The starting design is a 63-residue minibinder that rests its second and third helices against a haloacid dehalogenase from Thermodesulfobacteriales. Every structure described here is a computed model, and every binding outcome is a prediction drawn from such models, not a measurement.

Target sequence: MSANFKWVTFDCYGTLIDWETGILKALKPILSPLALEDKEILNLYARFESEAEKTWKPYREILKEVARKFFEYFSLKVKPEKEDVLWRSLPGWPPFPEVKEALINLKKAGFKLAIISNVDNDLLAKSIIQMGVSFDTLVTAEDARCYKPGKAIFELAEKRLKVKPEAIFHVAQSLFHDIAPAKKRSWTTCWVKRPDRDTFGATPPAEARPDFIVSNLREVITKIS

Starting binder sequence: VTPEDLKHLSPADRDFYRTLKRLAAAGEAETVMQVIRFIIKAYEGLPAGEVWKKFLAEVQAAQ

The predicted pose of the binder on its target:
Amino acid sequence: MSANFKWVTFDCYGTLIDWETGILKALKPILSPLALEDKEILNLYARFESEAEKTWKPYREILKEVARKFFEYFSLKVKPEKEDVLWRSLPGWPPFPEVKEALINLKKAGFKLAIISNVDNDLLAKSIIQMGVSFDTLVTAEDARCYKPGKAIFELAEKRLKVKPEAIFHVAQSLFHDIAPAKKRSWTTCWVKRPDRDTFGATPPAEARPDFIVSNLREVITKIS
Amino acid sequence: VTPEDLKHLSPADRDFYRTLKRLAAAGEAETVMQVIRFIIKAYEGLPAGEVWKKFLAEVQAAQ
């Protein structure tokens, strides 16, 4: 693979952190009387989160609105503090099992690592502790006051990375949030399509043509090197 | 960081501070320092931010 890549940039939730497991664990105790399928919960989550993100507010407020939307959609009578269930659970959402080893191997190979994520800074910090690996740069929606796929967060990332787009190798599960907009910016894209997960997971449907496809983070180094 | 300093942190952030302190002592200081710098940005200009700056200095000094 080309030696001209300097940065491996990562989406976080859905790519490094298993947010589908976290979302389901947080919501199912409240939704269990409805006997909803996991896929239905995740599809609604993707819709509600995308709707909430159309207006700027901190990610914890986005997640409060998403929880409220579930309660309203199903006419659930729950205590007001249950609106916090998603964002309070986020620090406990676990990394995928291979992530720490995969990130260490990329660092050993000489790549700089960055996160580009739709999240608040303090919440992301808690997820990084779970992963146990430092990153060279972090870029958040909070910093940019802009959620992916909006351009401002990618523009901020380019300013912080200080390289031409051709030197960026972007790794993400989300076609909607990450692969599509990164392709438009001429970043090299690597789609993480895990075999045991639905194609879009907890993200809106989208079409994009990634440059590379991997089944897990362990495979990334074989595509970039 | 003093008990009086910690009054500026929410209960959840006090728990997180204690977690970070344990991890720094257990050999994860580089990751802990990166995380603290990120938290400082979230609390810029607030009393909580000064507590996190003080903690960062303590972790750095222990290296």
């Amino acid at each position: 693979m080309s030696a001209n890549f300097k940065w491996v940039t990562f989406d976080c939730y859905g790519t490094l952190i298993d947010w589908e497991t976290g979302i389901l664990k947080a919501l199912k105790p409240i939704l269990s009387p409805l006997a909803l399928e996991d896929k239905e919960i995740l599809n609604l989550y993707a819709r509600f989160e995308s709707e909430a993100e159309k207006t700027w507010k901190p990610y914890r407020e986005i997640l409060k609105e998403v929880a409220r939307k579930f309660f309203e959609y199903f006419s659930l009578k729950v205590k007001p503090e249950k609106e916090d269930v998603l964002w309070r659970s986020l620090p406990g959402w676990p990394p995928f099992p291979e992530v720490k080893e995969a990130l260490i191997n990329l660092k050993k190979a000489g790549f700089k690592l960055a996160i580009i994520s739709n999240v608040d800074n303090d919440l992301l910090a808690k997820s990084i502790i779970q992963m146990g690996v430092s990153f060279d740069t972090l870029v958040t929606a909070e910093d940019a006051r802009c959620y992916k796929p909006g351009k401002a967060i990618f523009e901020l990332a380019e300013k912080r990375l200080k390289v031409k787009p051709e030197a960026i190798f972007h790794v993400a599960q989300s076609l909607f949030h990450d692969i599509a907009p990164a392709k438009k910016r001429s970043w090299t894209t690597c789609w993480v399509k895990r075999p045991d997960r639905d194609t879009f997971g907890a993200t809106p449907p989208a079409e994009a043509r990634p440059d590379f496809i991997v089944s897990n983070l362990r495979e990334v180094i074989t595509k970039i090197s | 960081v003093t008990p009086e300093d910690l009054k500026h942190l929410s209960p959840a952030d006090r728990d997180f501070y204690r977690t970070l302190k344990r991890l720094a002592a257990a050999g994860e200081a580089e990751t802990v320092m990166q995380v603290i710098r990120f938290i400082i940005k979230a609390y810029e200009g607030l009393p909580a931010g000064e507590v996190w700056k003080k903690f960062l200095a303590e972790v750095q000094a222990a290296q």

The binder gathers around a target helix bearing Ala125, Lys126, Ile128 and Ile129. From the binder's second helix, Phe16, Leu20 and Leu23 cover target Ile129, while Asp13 forms a salt bridge with target Lys126. From its third helix, Val35, Phe38 and Ile39 surround target Ala125. On either side of this largely nonpolar patch, binder Gln34 hydrogen-bonds to the backbone of target Phe135, and binder Lys41 pairs with target Asp143. Each variant is compared with the parent sequence, meaning the best design so far.

The first variant changes lysine 41 to isoleucine and alanine 42 to asparagine. For binding to the target, the pair is predicted to be of little consequence. Lys41 sits near both the attractive Asp143 and the repulsive Arg160 of the target, so its removal may cancel a benefit and a cost together. Ile41 finds no lasting partner, and Asn42 only brushes target Asn121, Asp122 and Glu142. The binder also loses its Asp13 salt bridge and some packing by Phe38 and Ile39. Neither replacement is kept.

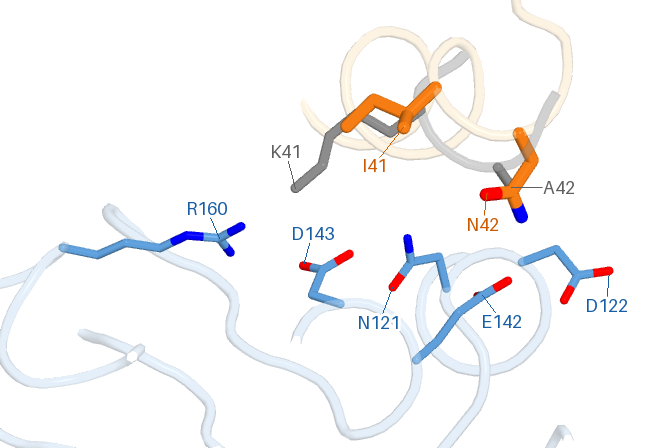
Lysine 41 to isoleucine and alanine 42 to asparagine, with old side chains in gray, new ones in orange, and target residues, including Asn121, Asp143 and Arg160, in blue. These views use one predicted model apiece and draw its polar contacts as dashes; the discussion ignores those that don't recur across predictions.

Changing phenylalanine 16 to tyrosine gives a variant that behaves as a compromised binder in the prediction. The original ring lies against target Lys126 and Ile129, whereas the variant cannot be placed reliably. The added hydroxyl may be hard to accommodate at the tip of a packed ring, and Phe16 stays.

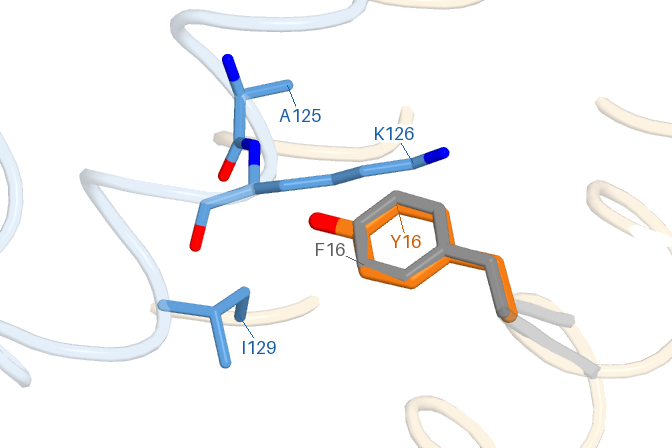
Phenylalanine 16 to tyrosine, beside target Ala125, Lys126 and Ile129.

With phenylalanine 16 to valine and lysine 41 to arginine, the binder is expected to grip the target less tightly. Valine has less reach toward target Lys126 and Ile129 and is a poorer helix former, while arginine keeps a positive charge near target Arg160. No dependable arrangement emerges to distinguish these possible costs, and both replacements are dropped.

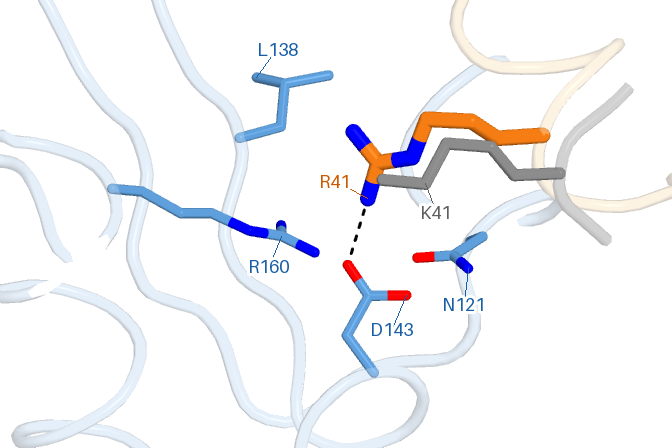
Lysine 41 to arginine, near target Asn121, Leu138, Asp143 and Arg160.

Changing phenylalanine 16 to methionine and leucine 20 to arginine leaves the modeled hold looser than that of the parent sequence. Both original residues cover target Ile129. The variant's position is uncertain, but bringing a charge to this nonpolar cluster while removing its aromatic ring plausibly disrupts it. The parent sequence stands.

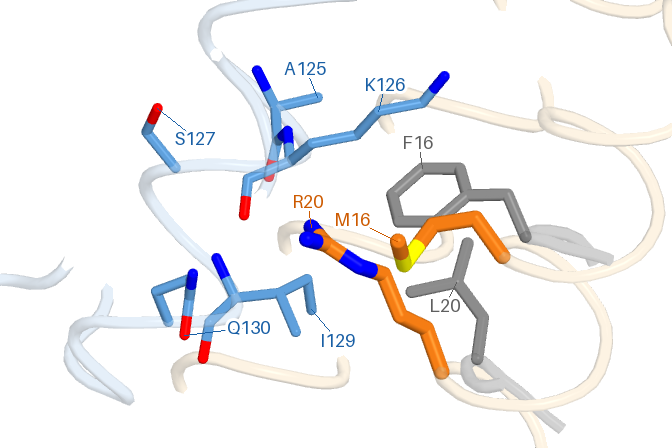
Phenylalanine 16 to methionine and leucine 20 to arginine, overlaid on the parent's pose near target Lys126, Ile129 and Gln130.

For binding, phenylalanine 16 to arginine together with threonine 31 to aspartate is predicted to be harmful. The model settles on no clear complex. Arg16 would face the like charge of target Lys126, and Asp31 would put a carboxylate where threonine grazes target Ile128, Ile129 and the following loop. Either could be responsible, and neither is retained.

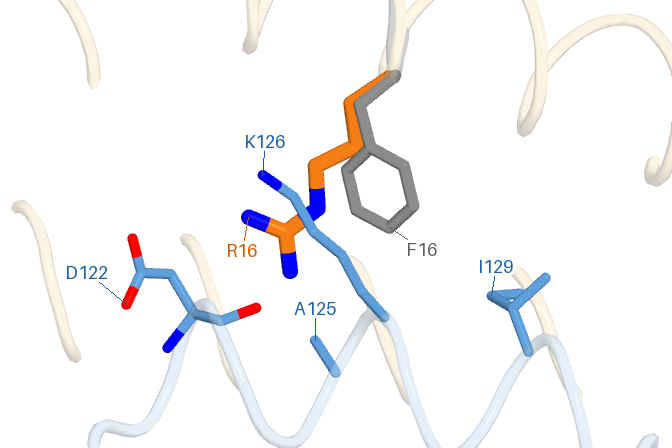
Phenylalanine 16 to arginine, overlaid on the parent's pose near target Asp122, Lys126 and Ile129.

The variant carrying threonine 31 to tryptophan and valine 35 to tryptophan behaves as a poorer binder in the calculation. Val35 fits against target Ala125, Ile128 and Ile129, with position 31 one helical turn away. Two bulky rings here may hold the helices apart, although there is no trustworthy structure to confirm it. The pair is set aside.

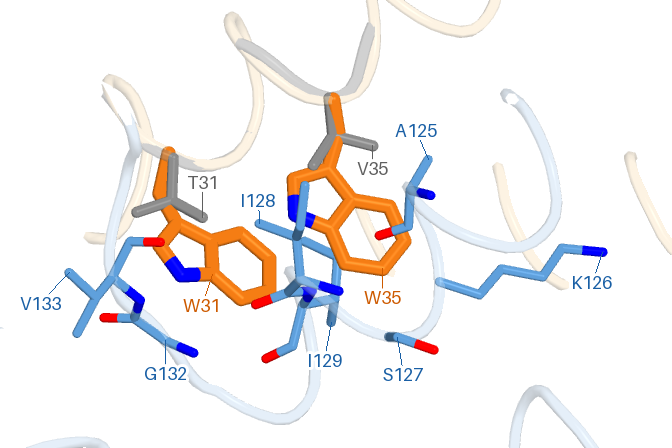
Threonine 31 to tryptophan and valine 35 to tryptophan, overlaid on the parent's pose beside target Ala125, Ile128, Ile129 and Gly132.

The isoleucine 39 to valine form is predicted to grip the target less tightly. Ile39 rests on target Ala125, whose small side chain leaves the binder to span most of the gap. Valine is one carbon smaller and may fall short, though its placement is unresolved. The parent sequence is unchanged.

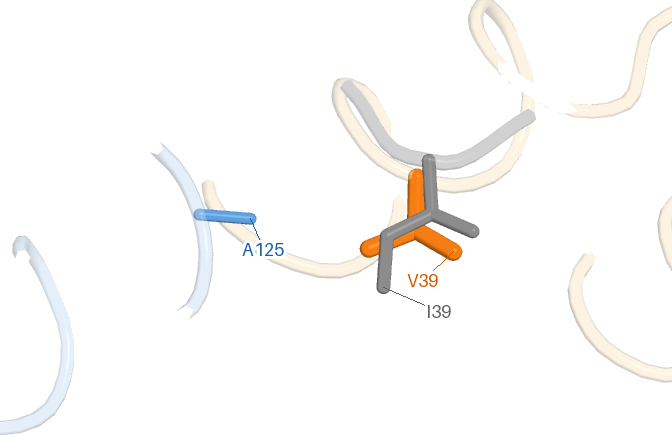
Isoleucine 39 to valine, opposite target Ala125.

Changing glutamine 34 to tyrosine leaves the computed hold looser. Gln34 lies along target Ser134 and Phe135 and hydrogen-bonds to the latter's backbone. The variant has no well-defined position, but a rigid ring probably cannot reproduce the geometry of that flexible amide. Glutamine remains.

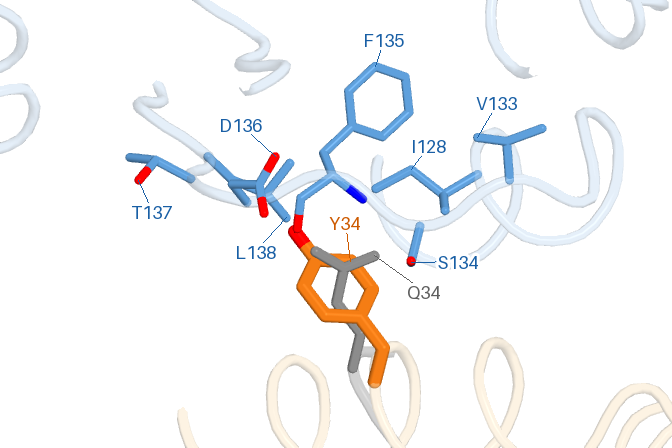
Glutamine 34 to tyrosine, alongside target Ser134, Phe135 and Leu138.

Combining phenylalanine 16 to tyrosine with lysine 41 to asparagine is harmful to predicted binding. The pair alters the ring beside target Ile129 and removes the charge that pairs with target Asp143, and no convincing complex results. Tyrosine is already unfavorable alone, so this discarded variant says little about asparagine.

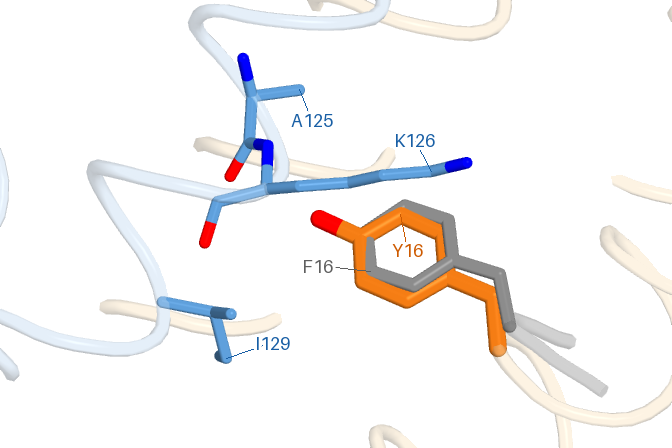
Phenylalanine 16 to tyrosine, with target Ala125, Lys126 and Ile129.

A variant with glutamate 30 to aspartate and phenylalanine 38 to aspartate is modeled as a compromised binder. Glu30 only skims target Ser134, but Phe38 sits among target Asn121, Leu124, Ala125, Leu138 and Thr140. Burying a charge there is the likelier problem, since a carboxylate gives up its water at a high cost. With two replacements and no reliable structure, that remains an inference. Both are left behind.

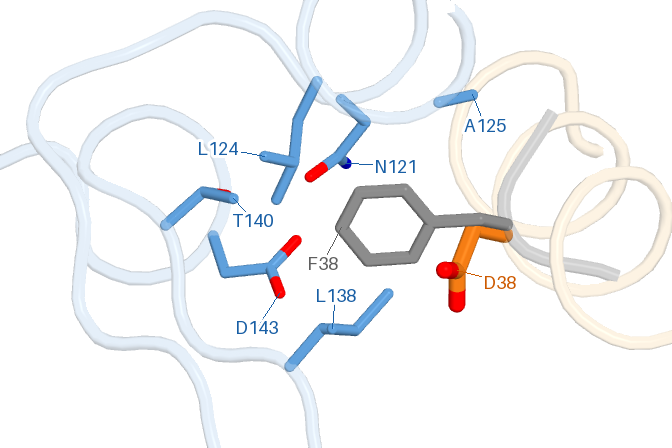
Phenylalanine 38 to aspartate, overlaid on the parent's pose among target Leu124, Ala125, Leu138 and Thr140.

The lysine 41 to glutamate form is expected to grip less tightly. Reversing the charge rules out the salt bridge with target Asp143, and the binder's placement becomes doubtful. Because the earlier variant with neutral Ile41 holds its own, repulsion from Asp143 is a more plausible cause than the missing bridge alone. Glutamate is not adopted.

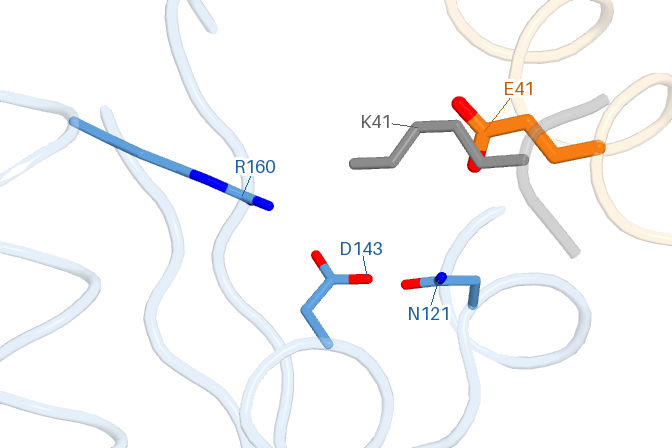
Lysine 41 to glutamate, near target Asn121, Asp143 and Arg160.

Changing phenylalanine 16 to serine and tyrosine 43 to histidine leaves the predicted hold about as it was. Ser16 still meets target Ile129 but no longer Lys126, and His43 gives up a faint contact with target Asp122. Binder Thr19 now reaches target Ile129 as Leu23 withdraws, binder Thr31 settles against target Ser134, and the Lys41 salt bridge opens. This rearrangement may compensate for the missing ring, so an aromatic residue at position 16 is apparently not essential. The parent sequence stays.

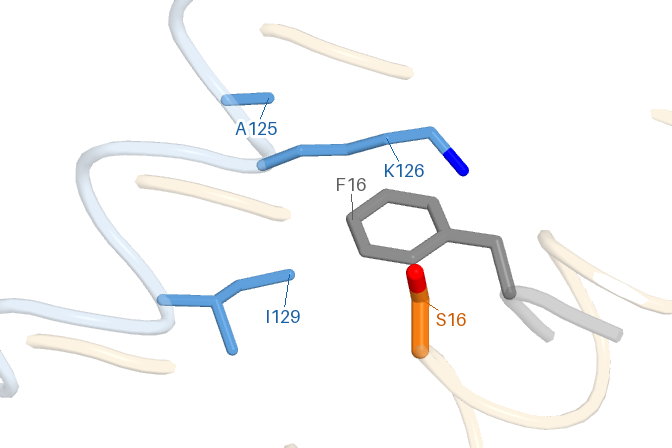
Phenylalanine 16 to serine, facing target Ala125, Lys126 and Ile129.

For binding to the target, glutamine 34 to arginine with alanine 42 to glutamine is computed to be detrimental. Arginine may disturb the hydrogen bond to the backbone of target Phe135, while glutamine adds bulk where alanine just reaches target Asn121. The complex is too uncertain to separate these effects, and neither replacement goes forward.

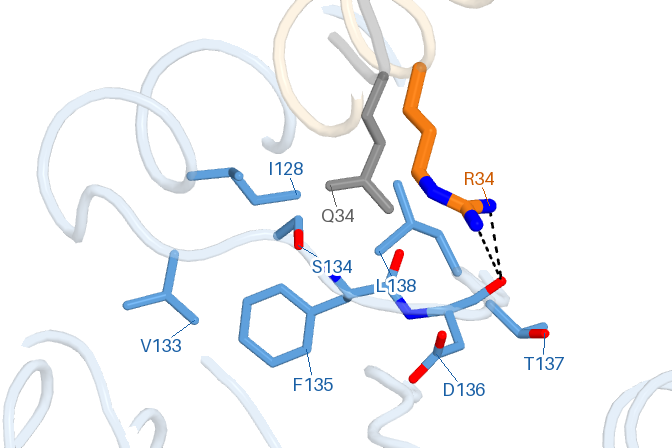
Glutamine 34 to arginine, beside target Ser134, Phe135 and Asp136.

The variant with threonine 31 to leucine and lysine 41 to histidine behaves as an improved binder in the prediction. Where threonine makes only glancing contact, Leu31 nestles against target Ile129 and the loop of Gly132, Val133 and Ser134. His41 lightly touches target Asn121, giving up both the salt bridge to Asp143 and the repulsion from Arg160. Fuller nonpolar packing at position 31 is an appealing explanation, but neither replacement is tested alone. Both enter the parent sequence.

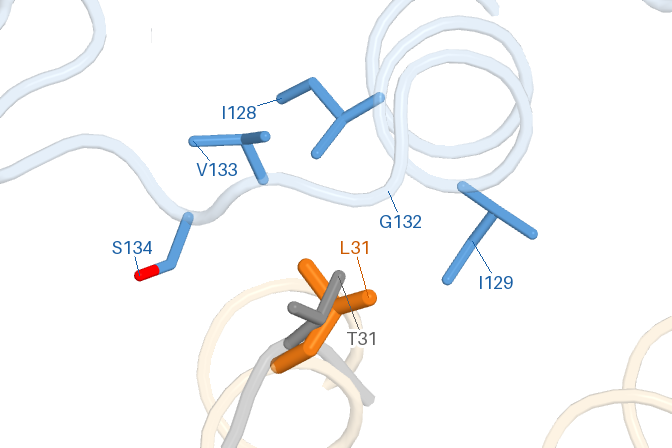
Threonine 31 to leucine, by target Ile129, Gly132, Val133 and Ser134.

With valine 35 to glutamine and phenylalanine 38 to glutamine, the binder is predicted to grip far less tightly. The original pair covers target Leu124, Ala125, Ile128, Ile129 and Leu138, side chains that offer an amide no hydrogen-bonding partner. The variant finds no secure position, consistent with the loss of a hydrophobic core, and is rejected.

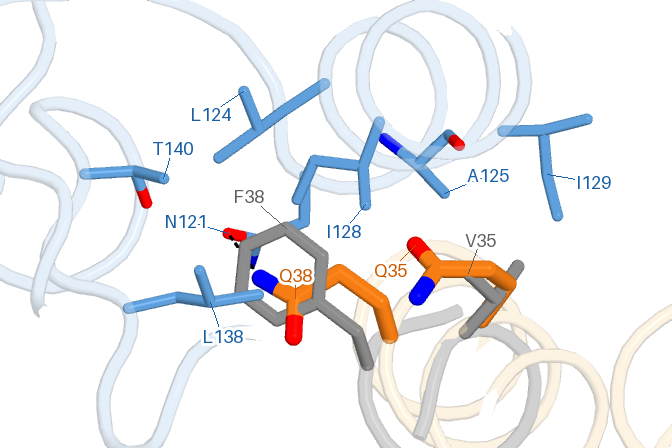
Valine 35 to glutamine and phenylalanine 38 to glutamine, across from target Leu124, Ala125, Ile128, Ile129 and Leu138.

Changing isoleucine 39 to methionine leaves the modeled hold far tighter than that of the parent sequence. The longer, unbranched side chain keeps contact with target Ala125 and extends to Asp122. Elsewhere, binder Phe16 gains packing against target Ala125, His41 against Asp143, and Ala42 against Asn121, while binder Gln34 and Val35 ease away from target Phe135 and Ile128, respectively. Taken with the poorer result for valine, this suggests that reach and flexibility matter at position 39. Met39 is carried forward.

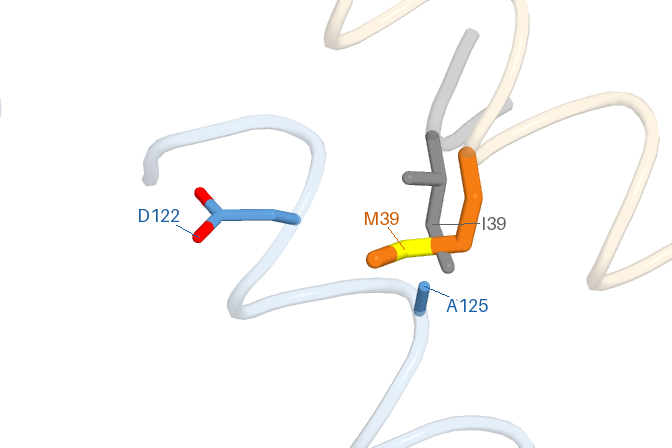
Isoleucine 39 to methionine, next to target Asp122 and Ala125.

For binding, alanine 12 to glutamate together with phenylalanine 38 to leucine is predicted to be beneficial. Ala12 has no consistent partner, whereas Glu12 forms a salt bridge with target Arg88. Leu38 retains the ring's contacts with target Asn121, Leu124, Ala125 and Leu138, suggesting that nonpolar character matters more here than aromaticity. Binder Gln34 and Val35 regain their packing against target Phe135 and Ile128, while His41 loses its packing against target Asp143. The gain cannot be assigned to either replacement alone, and both are kept.

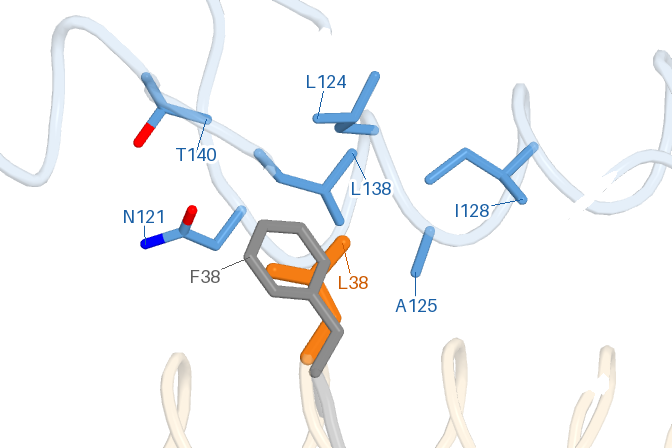
Phenylalanine 38 to leucine, among target Asn121, Leu124, Ala125 and Leu138.

The best design overall therefore carries Glu12, Leu31, Leu38, Met39 and His41. It is predicted to bind far better than the starting design, and its interface is modeled with confidence.

Final binder sequence: VTPEDLKHLSPEDRDFYRTLKRLAAAGEAELVMQVIRLMIHAYEGLPAGEVWKKFLAEVQAAQ

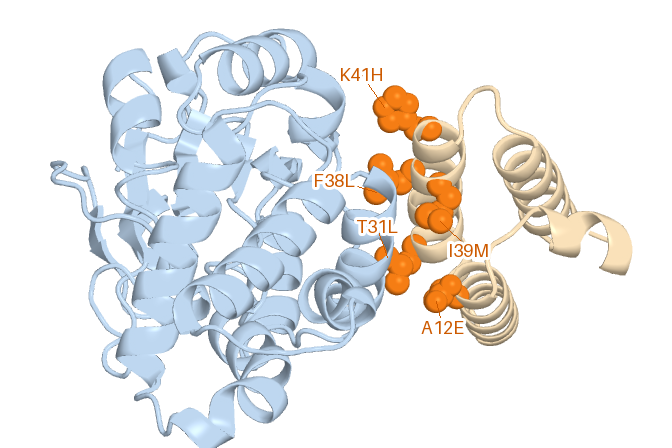
The whole final complex, with the target in pale blue, the binder in pale orange, and side chains that differ from the start as orange spheres.

For this target, the predictions favor a continuous nonpolar cover over Ala125, Ile128 and Ile129. On the binder's third helix, that means leucine at 31 against the target loop, compact valine at 35, a hydrophobic residue such as leucine at 38, and long, flexible methionine at 39, the one improvement traced to a single replacement. On the second helix, Phe16, Leu20 and Leu23 complete the cover, although serine at 16 is tolerated in the company of His43.

Around that core, the models favor polar residues with matching partners. Binder Glu12 and Asp13 pair with target Arg88 and Lys126, binder Gln34 hydrogen-bonds to the backbone of target Phe135, and binder His41 and Tyr43 hydrogen-bond to target Asp143 and Asp122, respectively. The predictions argue against tyrosine at 16 or 34, a smaller side chain at 39, and a negative charge at 41. On the less direct evidence of paired replacements, they also disfavor charges within the nonpolar patch, tryptophans at 31 and 35, and especially polar side chains at both 35 and 38.